The target is a protein containing an AsnC/Lrp ligand-binding domain, from a family of transcription regulators. Its site combines a strand available for backbone pairing, a neighbouring helix and nearby loop residues.

Target sequence: MRSDKRGLGAASKRKFGSSLKYRSNKGRIAKELKISPTTLYNKVKKLEKSGVLKGYIPLIDTESVGYNLMAIISLRVRQEKDIEVQKAIAKFPQVGAVYEVTGDWDLILVCYFKGRDDLANFLKKELPLTNIERAMTHLVLNVVKEEKRIPV

Starting design, a 66-residue minibinder: MSLKEQLEEKEKEIQEAKEKGEIITKPISFKLKNGITNEFQPPKSGKNAEPFPAIALDILAELADD

Predicted structure:
């Protein structure tokens, strides 16, 4: 899907590996839901038009592509620059998620690093370019579950 | 105290705990030159006796390196 005219150009081929699997699986998904493939297509298009379905991303084994160290980093930011800090942090490629949270910390980051040197460089050189006051790092020992799928 | 000196103290503490088979229970805290306080959280229980001290020492060494 996203079909899909946007996804068909040369730059899109590799980006849509999961789109290719999605498209090859339409019959399987329709069968599971007990509806025709045409009905599934129309329902998906309605979800896209309404904004409920915001896009598609491949499911990638991060360790297989060299991201062997995952960390959860909590940040306290300097009060006057919260929005700019959030935007800057969201641009770092190591940062997969940024949550603004309640409590003693302002942001919680889910990060994926290529190794211990990547994490060290992030903490020492990259993160300080953002106007933060304090960082707390939890090294992830094991990922028990990480999934954006919502049962519907 | 310089970042290198701070990290050398932490490395020594971690190495001593590892040699004694002790669990590291306190956060590993340090301050960068720009005033940012950083800390690593150790595991709450015995899991850190095997992988965490080695991982922490490697990260501290990378942080101390210019």
């Amino acid at each position: 899907m996203r079909s899909d005219k946007r996804g068909l150009g040369a730059a899109s081929k590799r980006k849509f590996g999961s789109s290719l699997k999605y498209r090859s699986n339409k019959g399987r998904i329709a069968k599971e839901l007990k509806i025709s493939p045409t009905t599934l297509y129309n329902k998906v298009k309605k979800l896209e038009k309404s904004g409920v379905l915001k896009g598609y991303i491949p499911l990638i084994d991060t360790e297989s592509v060299g991201y062997n160290l995952m960390a959860i980093i909590s940040l306290r930011v300097r009060q006057e620059k919260d929005i700019e800090v959030q935007k800057a942090i969201a641009k770092f490629p190591q940062v997969g998620a940024v949550y603004e949270v309640t409590g003693d910390w302002d942001l919680i980051l889910v990060c994926y690093f290529k190794g211990r040197d990547d994490l060290a460089n992030f903490l020492k050189k990259e993160l300080p370019l953002t106007n933060i006051e304090r960082a707390m790092t939890h090294l992830v020992l094991n990922v028990v579950k990480e999934e954006k799928r919502i049962p519907v | 105290m310089s970042l290198k000196e701070q990290l050398e103290e932490k490395e020594k503490e971690i190495q001593e705990a590892k040699e004694k088979g002790e669990i590291i229970t306190k956060p590993i805290s340090f301050k960068l030159k720009n005033g940012i306080t950083n800390e690593f959280q150790p595991p709450k229980s015995g899991k850190n006796a095997e992988p965490f001290p080695a991982i922490a020492l490697d990260i501290l060494a990378e942080l101390a390196d210019d």

At the start, the binder's second strand pairs with the target strand running from Glu133 to Leu139. The binder's second helix lies against target Arg116, Asp117, Leu119, Ala120 and Lys124. Every structure here, and every gain, loss or tie, is a computational estimate rather than a measurement. Each round makes one or more swaps in the binder and is compared with the baseline, the best design up to that point.

Round 1 tests p.Gly35Ala + p.Ile59Tyr, classified by prediction as strongly affinity-reducing. Binder Gly35 only grazes target Glu133, while Ile59, on the second helix, nestles against target Arg116, Leu119 and Leu139. The variant cannot be placed reliably. Tyrosine may be too bulky there, or the strand may need glycine's flexibility, but the two swaps cannot be separated.

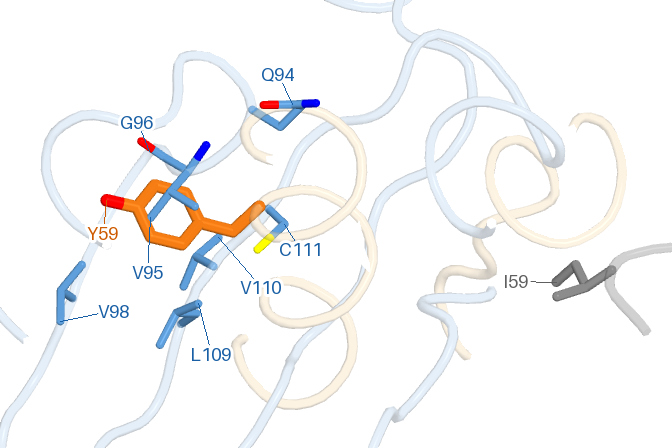
p.Ile59Tyr laid onto the earlier design's pose near target Val95, Val98 and Leu109, with the old side chain gray, the new one orange and target residues blue. Here and below, any dashes link polar atoms that lie close in one sampled model; a bond that most other predictions lack is treated as absent in the text.

In round 2, the p.Glu39Val variant is predicted to associate less readily than the baseline. Binder Glu39 forms a salt bridge with target Arg134, rests against Met136 and hydrogen-bonds through its backbone to Ala135 and Thr137. With valine, the binding mode becomes uncertain. Valine generally suits strands, so the missing charge and reach are the likelier problem.

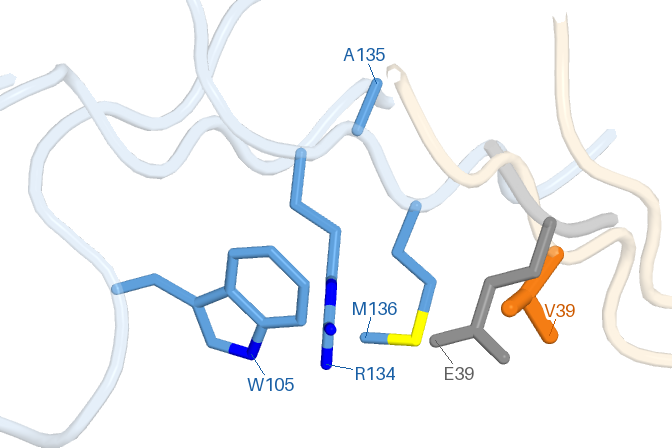
p.Glu39Val beside target Trp105, Arg134, Ala135 and Met136.

Round 3 enters p.Thr37Ile, and predicted binding improves. Both residues pair with the backbone of target Glu133 and Ala135 and lean on Arg134. Isoleucine keeps threonine's strand-friendly branching and may cover the nonpolar stem of that arginine better. The swap joins the baseline.

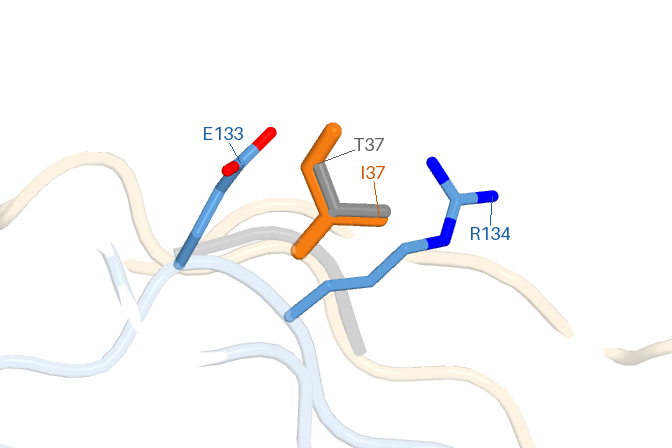
p.Thr37Ile with target Glu133 and Arg134.

For this binder, round 4's p.Phe40Tyr is expected to hinder binding severely. The binder's Phe40 ring sits among target Leu123, Thr137 and Leu139, and the tyrosine variant has no dependable modelled position. The only addition is a hydroxyl, which probably finds neither room nor a hydrogen-bond partner in this largely nonpolar patch.

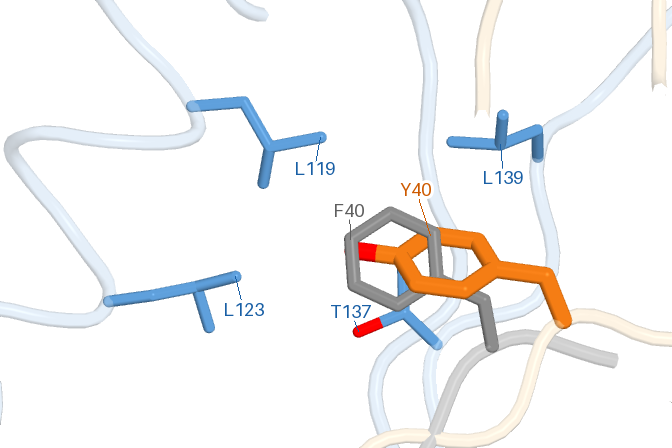
p.Phe40Tyr among target Leu119, Leu123, Thr137 and Leu139.

In round 5, the computed effect of p.Asp58Glu on target engagement is about neutral. Either acid on the binder's second helix lies against target Arg116 and forms a salt bridge with it, although binder Leu63 loses its side-chain contact with target Lys124 in the variant. The flexible arginine seems to accommodate both lengths. The baseline keeps Asp58.

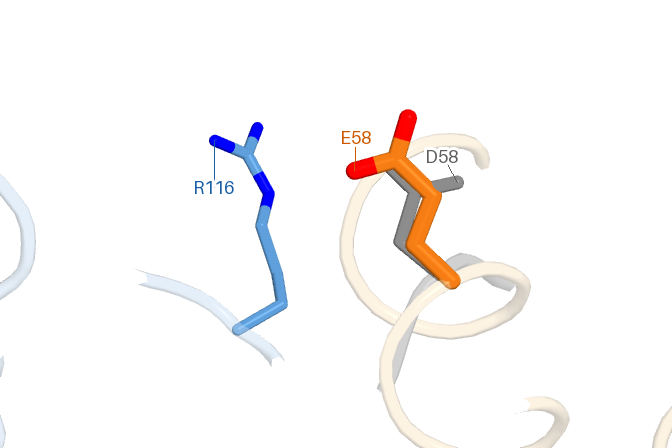
p.Asp58Glu facing target Arg116.

The round 6 variant, p.Gln41Ile + p.Glu62Gln, is predicted to leave the binder better able to bind. In the loop after the binder's second strand, Ile41 keeps glutamine's contacts with target Met136 and His138 and its backbone bond to Thr137. Binder Gln62 still meets target Asp117 and now reaches Ala120, while binder Ile59 shifts from target Leu139 to Ala120. Removing a negative charge beside Asp117 plausibly helps, though neither swap is tested alone. Both carry forward.

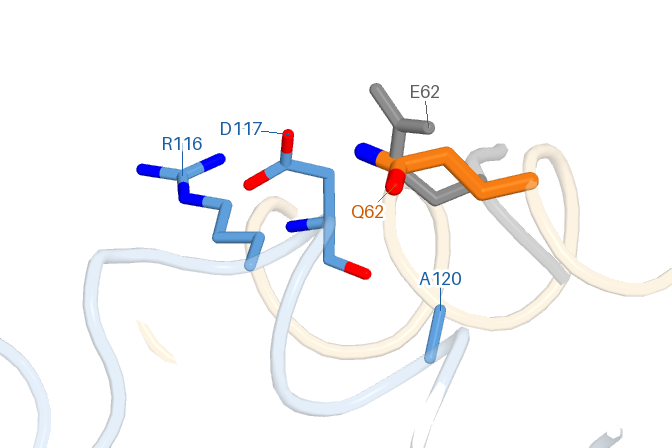
p.Glu62Gln near target Arg116, Asp117 and Ala120.

Round 7 tests p.Ile55Tyr, and the predicted classification is affinity-reducing. On the binder's second helix, isoleucine and tyrosine both touch target Arg116 and Leu139, so the contacts do not explain the drop. A compact aliphatic side chain may simply fit better than a ring.

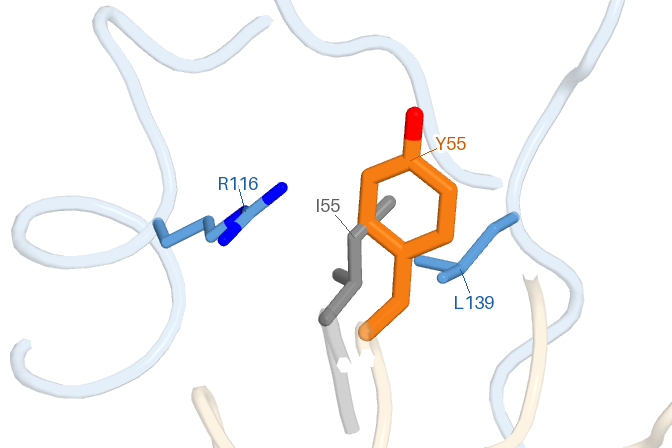
p.Ile55Tyr with target Arg116 and Leu139.

In round 8, the p.Ile41Thr variant is modelled as associating far less readily than the baseline. Threonine keeps the backbone bond to target Thr137 and the contact with His138, but no longer reaches Met136. It offers less nonpolar surface than isoleucine, although that one lost contact is not a sure explanation for so large a drop.

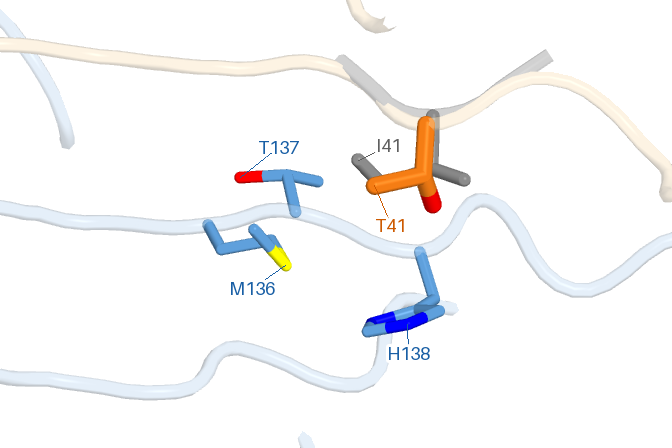
p.Ile41Thr alongside target Met136, Thr137 and His138.

Round 9 enters p.Ile41His, and predicted binding deteriorates sharply. Histidine retains isoleucine's contacts with target Met136, Thr137 and His138, and binder Phe40 even gains one with target Leu119. The contacts leave the loss unexplained, and reaching Met136 is evidently not enough. Ile41 stays in the baseline.

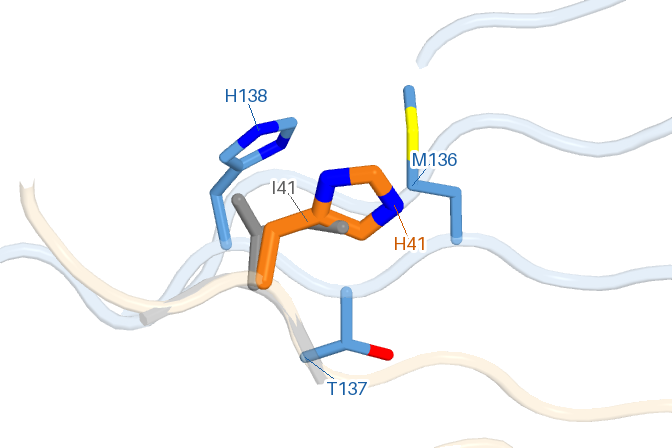
p.Ile41His alongside target Met136, Thr137 and His138.

Round 10's p.Leu3Gln + p.Asn38Gln + p.Ile41Gln is expected to help binding. Binder position 3, on the first helix, stays clear of the target. Binder Asn38 only brushes target Leu123 and Ala135, whereas the longer Gln38 lies against Leu123 and hydrogen-bonds to its backbone. The restored Gln41 holds target Thr137 and His138 but gives up Met136, which binder Pro27 now touches. Binder Leu63 loses target Ala120. The new hydrogen bond is a plausible contributor, but no swap is isolated, and all three enter the baseline.

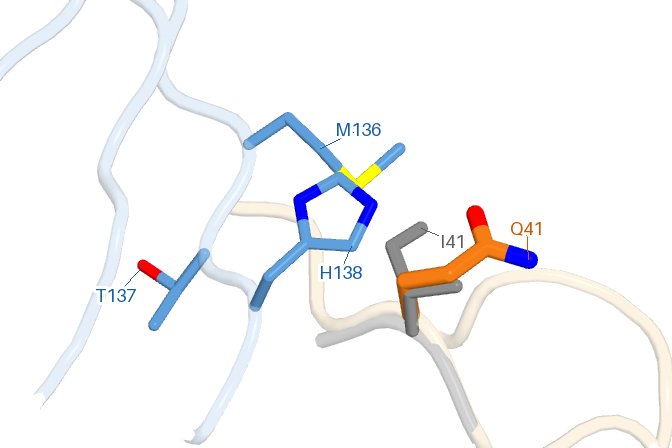
p.Ile41Gln alongside target Met136, Thr137 and His138.

In round 11, the computed effect of p.Phe40Met + p.Ala54Ser + p.Ile59Leu is a large reduction in target engagement. In the baseline, binder Phe40 meets target Leu123 and Thr137, Ala54 skims Arg116, and Ile59 rests on Leu119 and Ala120. No trustworthy complex emerges for the variant. Methionine and leucine preserve nonpolar character but alter shape, and serine is less helix-friendly than alanine, so any of them could be responsible.

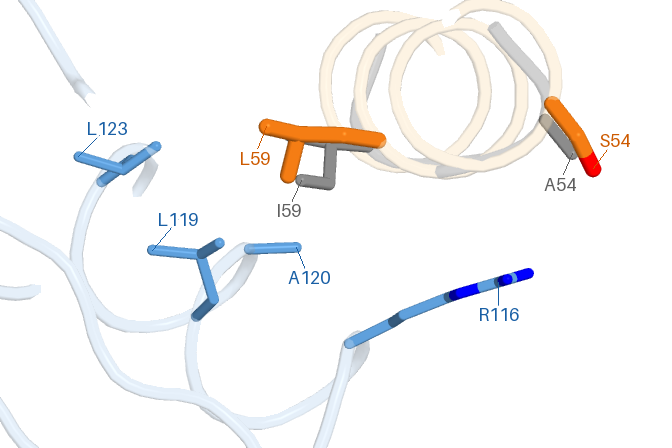
p.Ile59Leu and p.Ala54Ser near target Arg116, Leu119, Ala120 and Leu123.

Round 12's p.Glu11Arg is predicted to leave the binder about as able to bind as before. Neither side chain, on the binder's first helix, makes lasting contact with the target, which probably explains why a charge reversal matters so little. The baseline keeps Glu11.

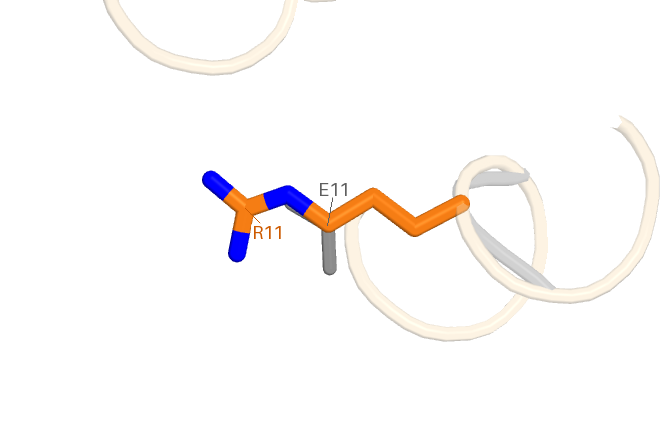
p.Glu11Arg, with no target residue close enough to be drawn.

Round 13 tests p.Glu39Ile, classified by prediction as strongly affinity-reducing. Binder Glu39 lies across target Arg134 and Met136 and forms its salt bridge with the arginine. As with valine, the variant cannot be docked convincingly. A larger nonpolar side chain apparently does not make up for the carboxylate.

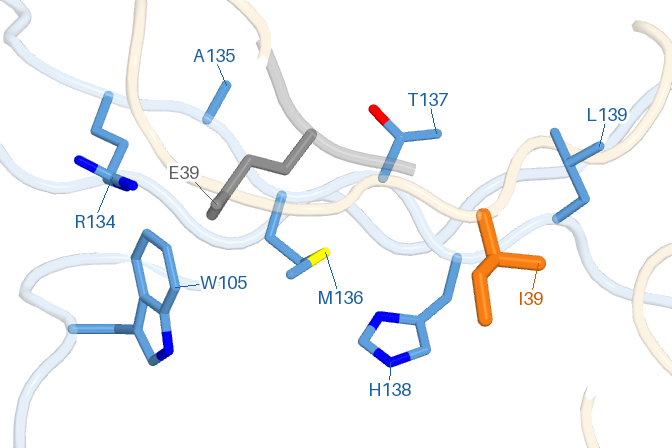
p.Glu39Ile laid onto the earlier design's pose, near target Trp105, Arg134, Met136 and His138.

In round 14, the p.Gln41Tyr variant is predicted to associate much less readily than the baseline. Tyrosine keeps the links to target Thr137 and His138 and adds Met136, while binder Pro27 loses its own contact with that methionine. The ring may crowd this corner. Histidine also fared badly here, though so did the small threonine, so bulk cannot be the whole story.

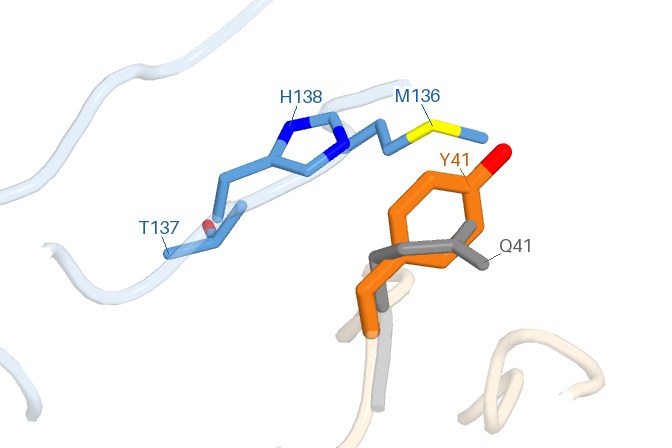
p.Gln41Tyr alongside target Met136, Thr137 and His138.

Round 15 enters p.Ile36Val + p.Glu39Arg + p.Phe52Ala, and predicted binding falls steeply. In the baseline, binder Ile36 covers target Pro128 and Ile132, Glu39 pairs with Arg134, and Phe52 lightly touches Leu139. The variant's placement is unresolved. Arginine facing target Arg134 would turn attraction into repulsion, consistent with the other losses at position 39, but the two swaps that trim nonpolar side chains could also contribute.

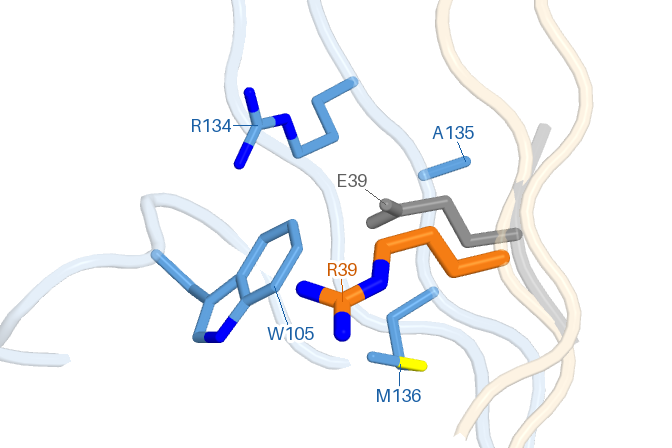
p.Glu39Arg beside target Trp105, Arg134, Ala135 and Met136.

For this binder, round 16's p.Ile36Glu + p.Gly46Lys + p.Ile55Phe is expected to hinder binding greatly. No reliable binding mode remains, so explanations rest on the old contacts. Glutamate would bring a charge to target Pro128 and Ile132, and phenylalanine would put a ring by target Arg116 and Leu139, where tyrosine did poorly. Binder Gly46 has no steady target contact, but replacing it could affect the fold. The blame cannot be divided.

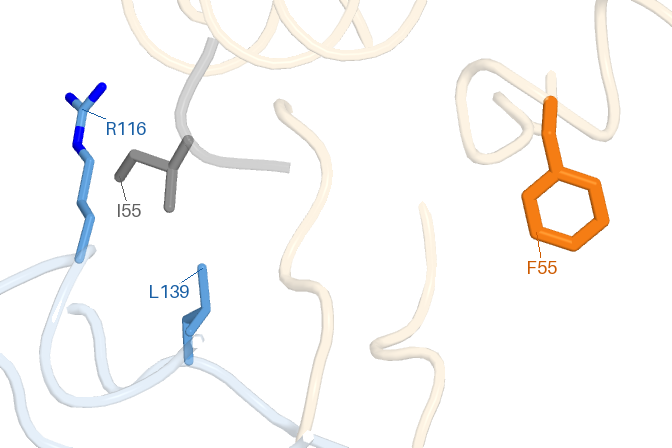
p.Ile55Phe laid onto the earlier design's pose, with target Arg116 and Leu139.

In round 17, the computed effect of p.Pro53Ala is improved target engagement. Neither residue makes sustained contact with the target, so the interface offers no direct explanation. Alanine restores a backbone hydrogen-bond donor that proline lacks, and may steady the binder's second helix, which carries Ile55, Asp58 and Ile59. The swap joins the baseline.

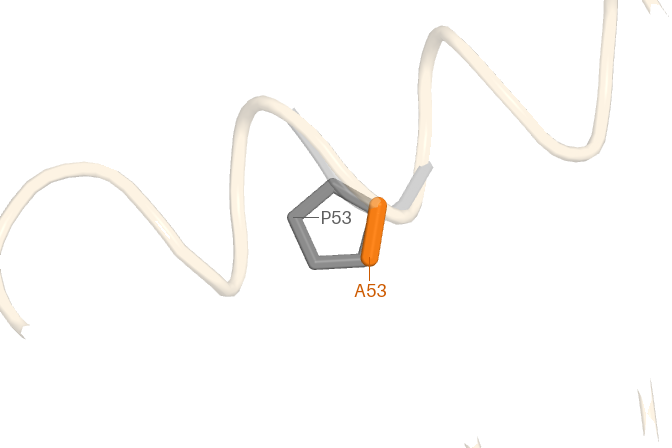
p.Pro53Ala, with no target residue near enough to be drawn.

The round 18 variant, p.Gln38Arg + p.Asp58Ser, is predicted to leave the binder far less able to bind. Binder Arg38 keeps glutamine's interactions with target Leu123 and adds Ala135, but Ser58 touches target Arg116 without a salt bridge. Along the strand, binder Ile36 loses target Ile132, and Ile37 loses both Arg134 and its backbone bond to Glu133. New contacts from binder Gln62 to the target's Asp117 backbone and from Leu63 to Ala120 do not compensate. The loosened strand, the missing salt bridge or both could account for the loss.

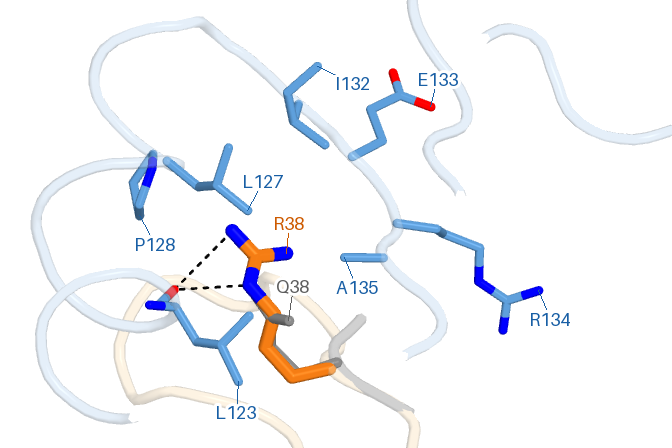
p.Gln38Arg near target Leu123, Pro128, Ile132, Glu133 and Ala135.

Round 19 tests p.Leu32Trp, and the predicted classification is strongly affinity-reducing. Leu32, on the binder's first strand, has only glancing contact with target Leu123 and Pro128. Tryptophan reaches target Lys124 and Leu129, but binder Ile36 loses Pro128, Gln38 loses its hydrogen bond to Leu123, and Asp65 loses its bond to Lys124. The large ring seems to make its contacts by pushing its neighbours out of theirs.

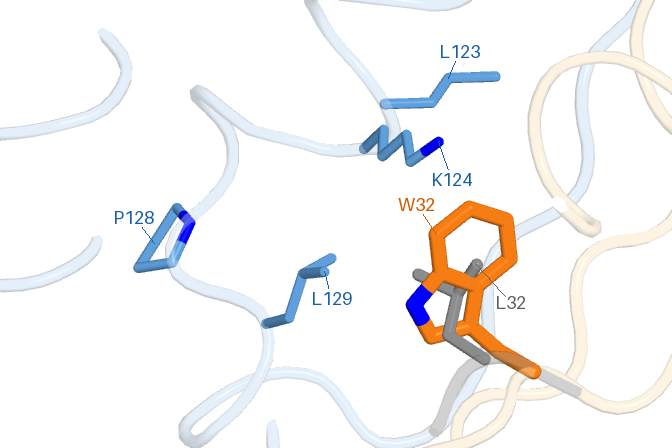
p.Leu32Trp near target Leu123, Lys124, Pro128 and Leu129.

The best design overall is the one from round 17, which differs from the start by p.Leu3Gln + p.Thr37Ile + p.Asn38Gln + p.Pro53Ala + p.Glu62Gln. It is predicted to bind far better than the starting design, and its interface is modelled with confidence.

Final sequence: MSQKEQLEEKEKEIQEAKEKGEIITKPISFKLKNGIIQEFQPPKSGKNAEPFAAIALDILAQLADD

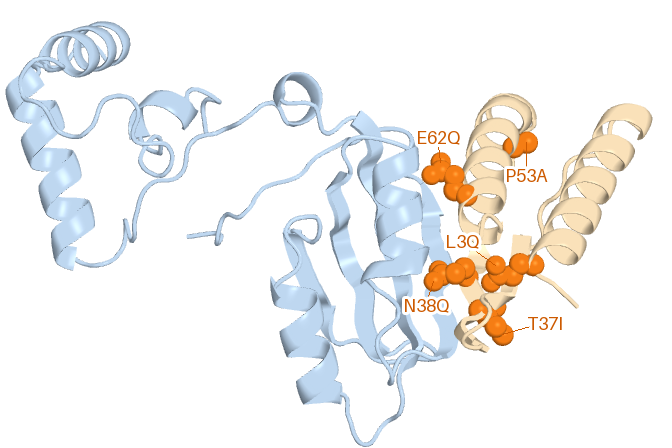
The whole final complex, with the target pale blue, the binder pale orange and the side chains that differ from the start as orange spheres.

Against this target, the predictions favor a binder strand paired with the backbone of target Glu133, Ala135 and Thr137. Along that strand, they favor isoleucine at binder position 37 against target Arg134, an acid at 39 to pair with the same arginine, and an unmodified phenyl ring at 40 by target Leu123. Binder Ile36 covers target Pro128 and Ile132, and Gln38 reaches the target's Leu123 backbone, though neither is tested alone. At binder position 41, glutamine and isoleucine both appear in improved designs.

On the binder's second helix, the predictions favor alanine over proline at 53, a compact aliphatic side chain at 55, and either acid at 58 facing target Arg116. With less direct evidence, they also favor keeping Ile59 against target Leu119 and Ala120, and placing a neutral amide at 62 beside target Asp117. They argue against removing the charge at binder position 39, adding a hydroxyl at 40, using threonine at 41, or introducing aromatic rings at 32, 41 or 55, even where a ring keeps or adds contacts.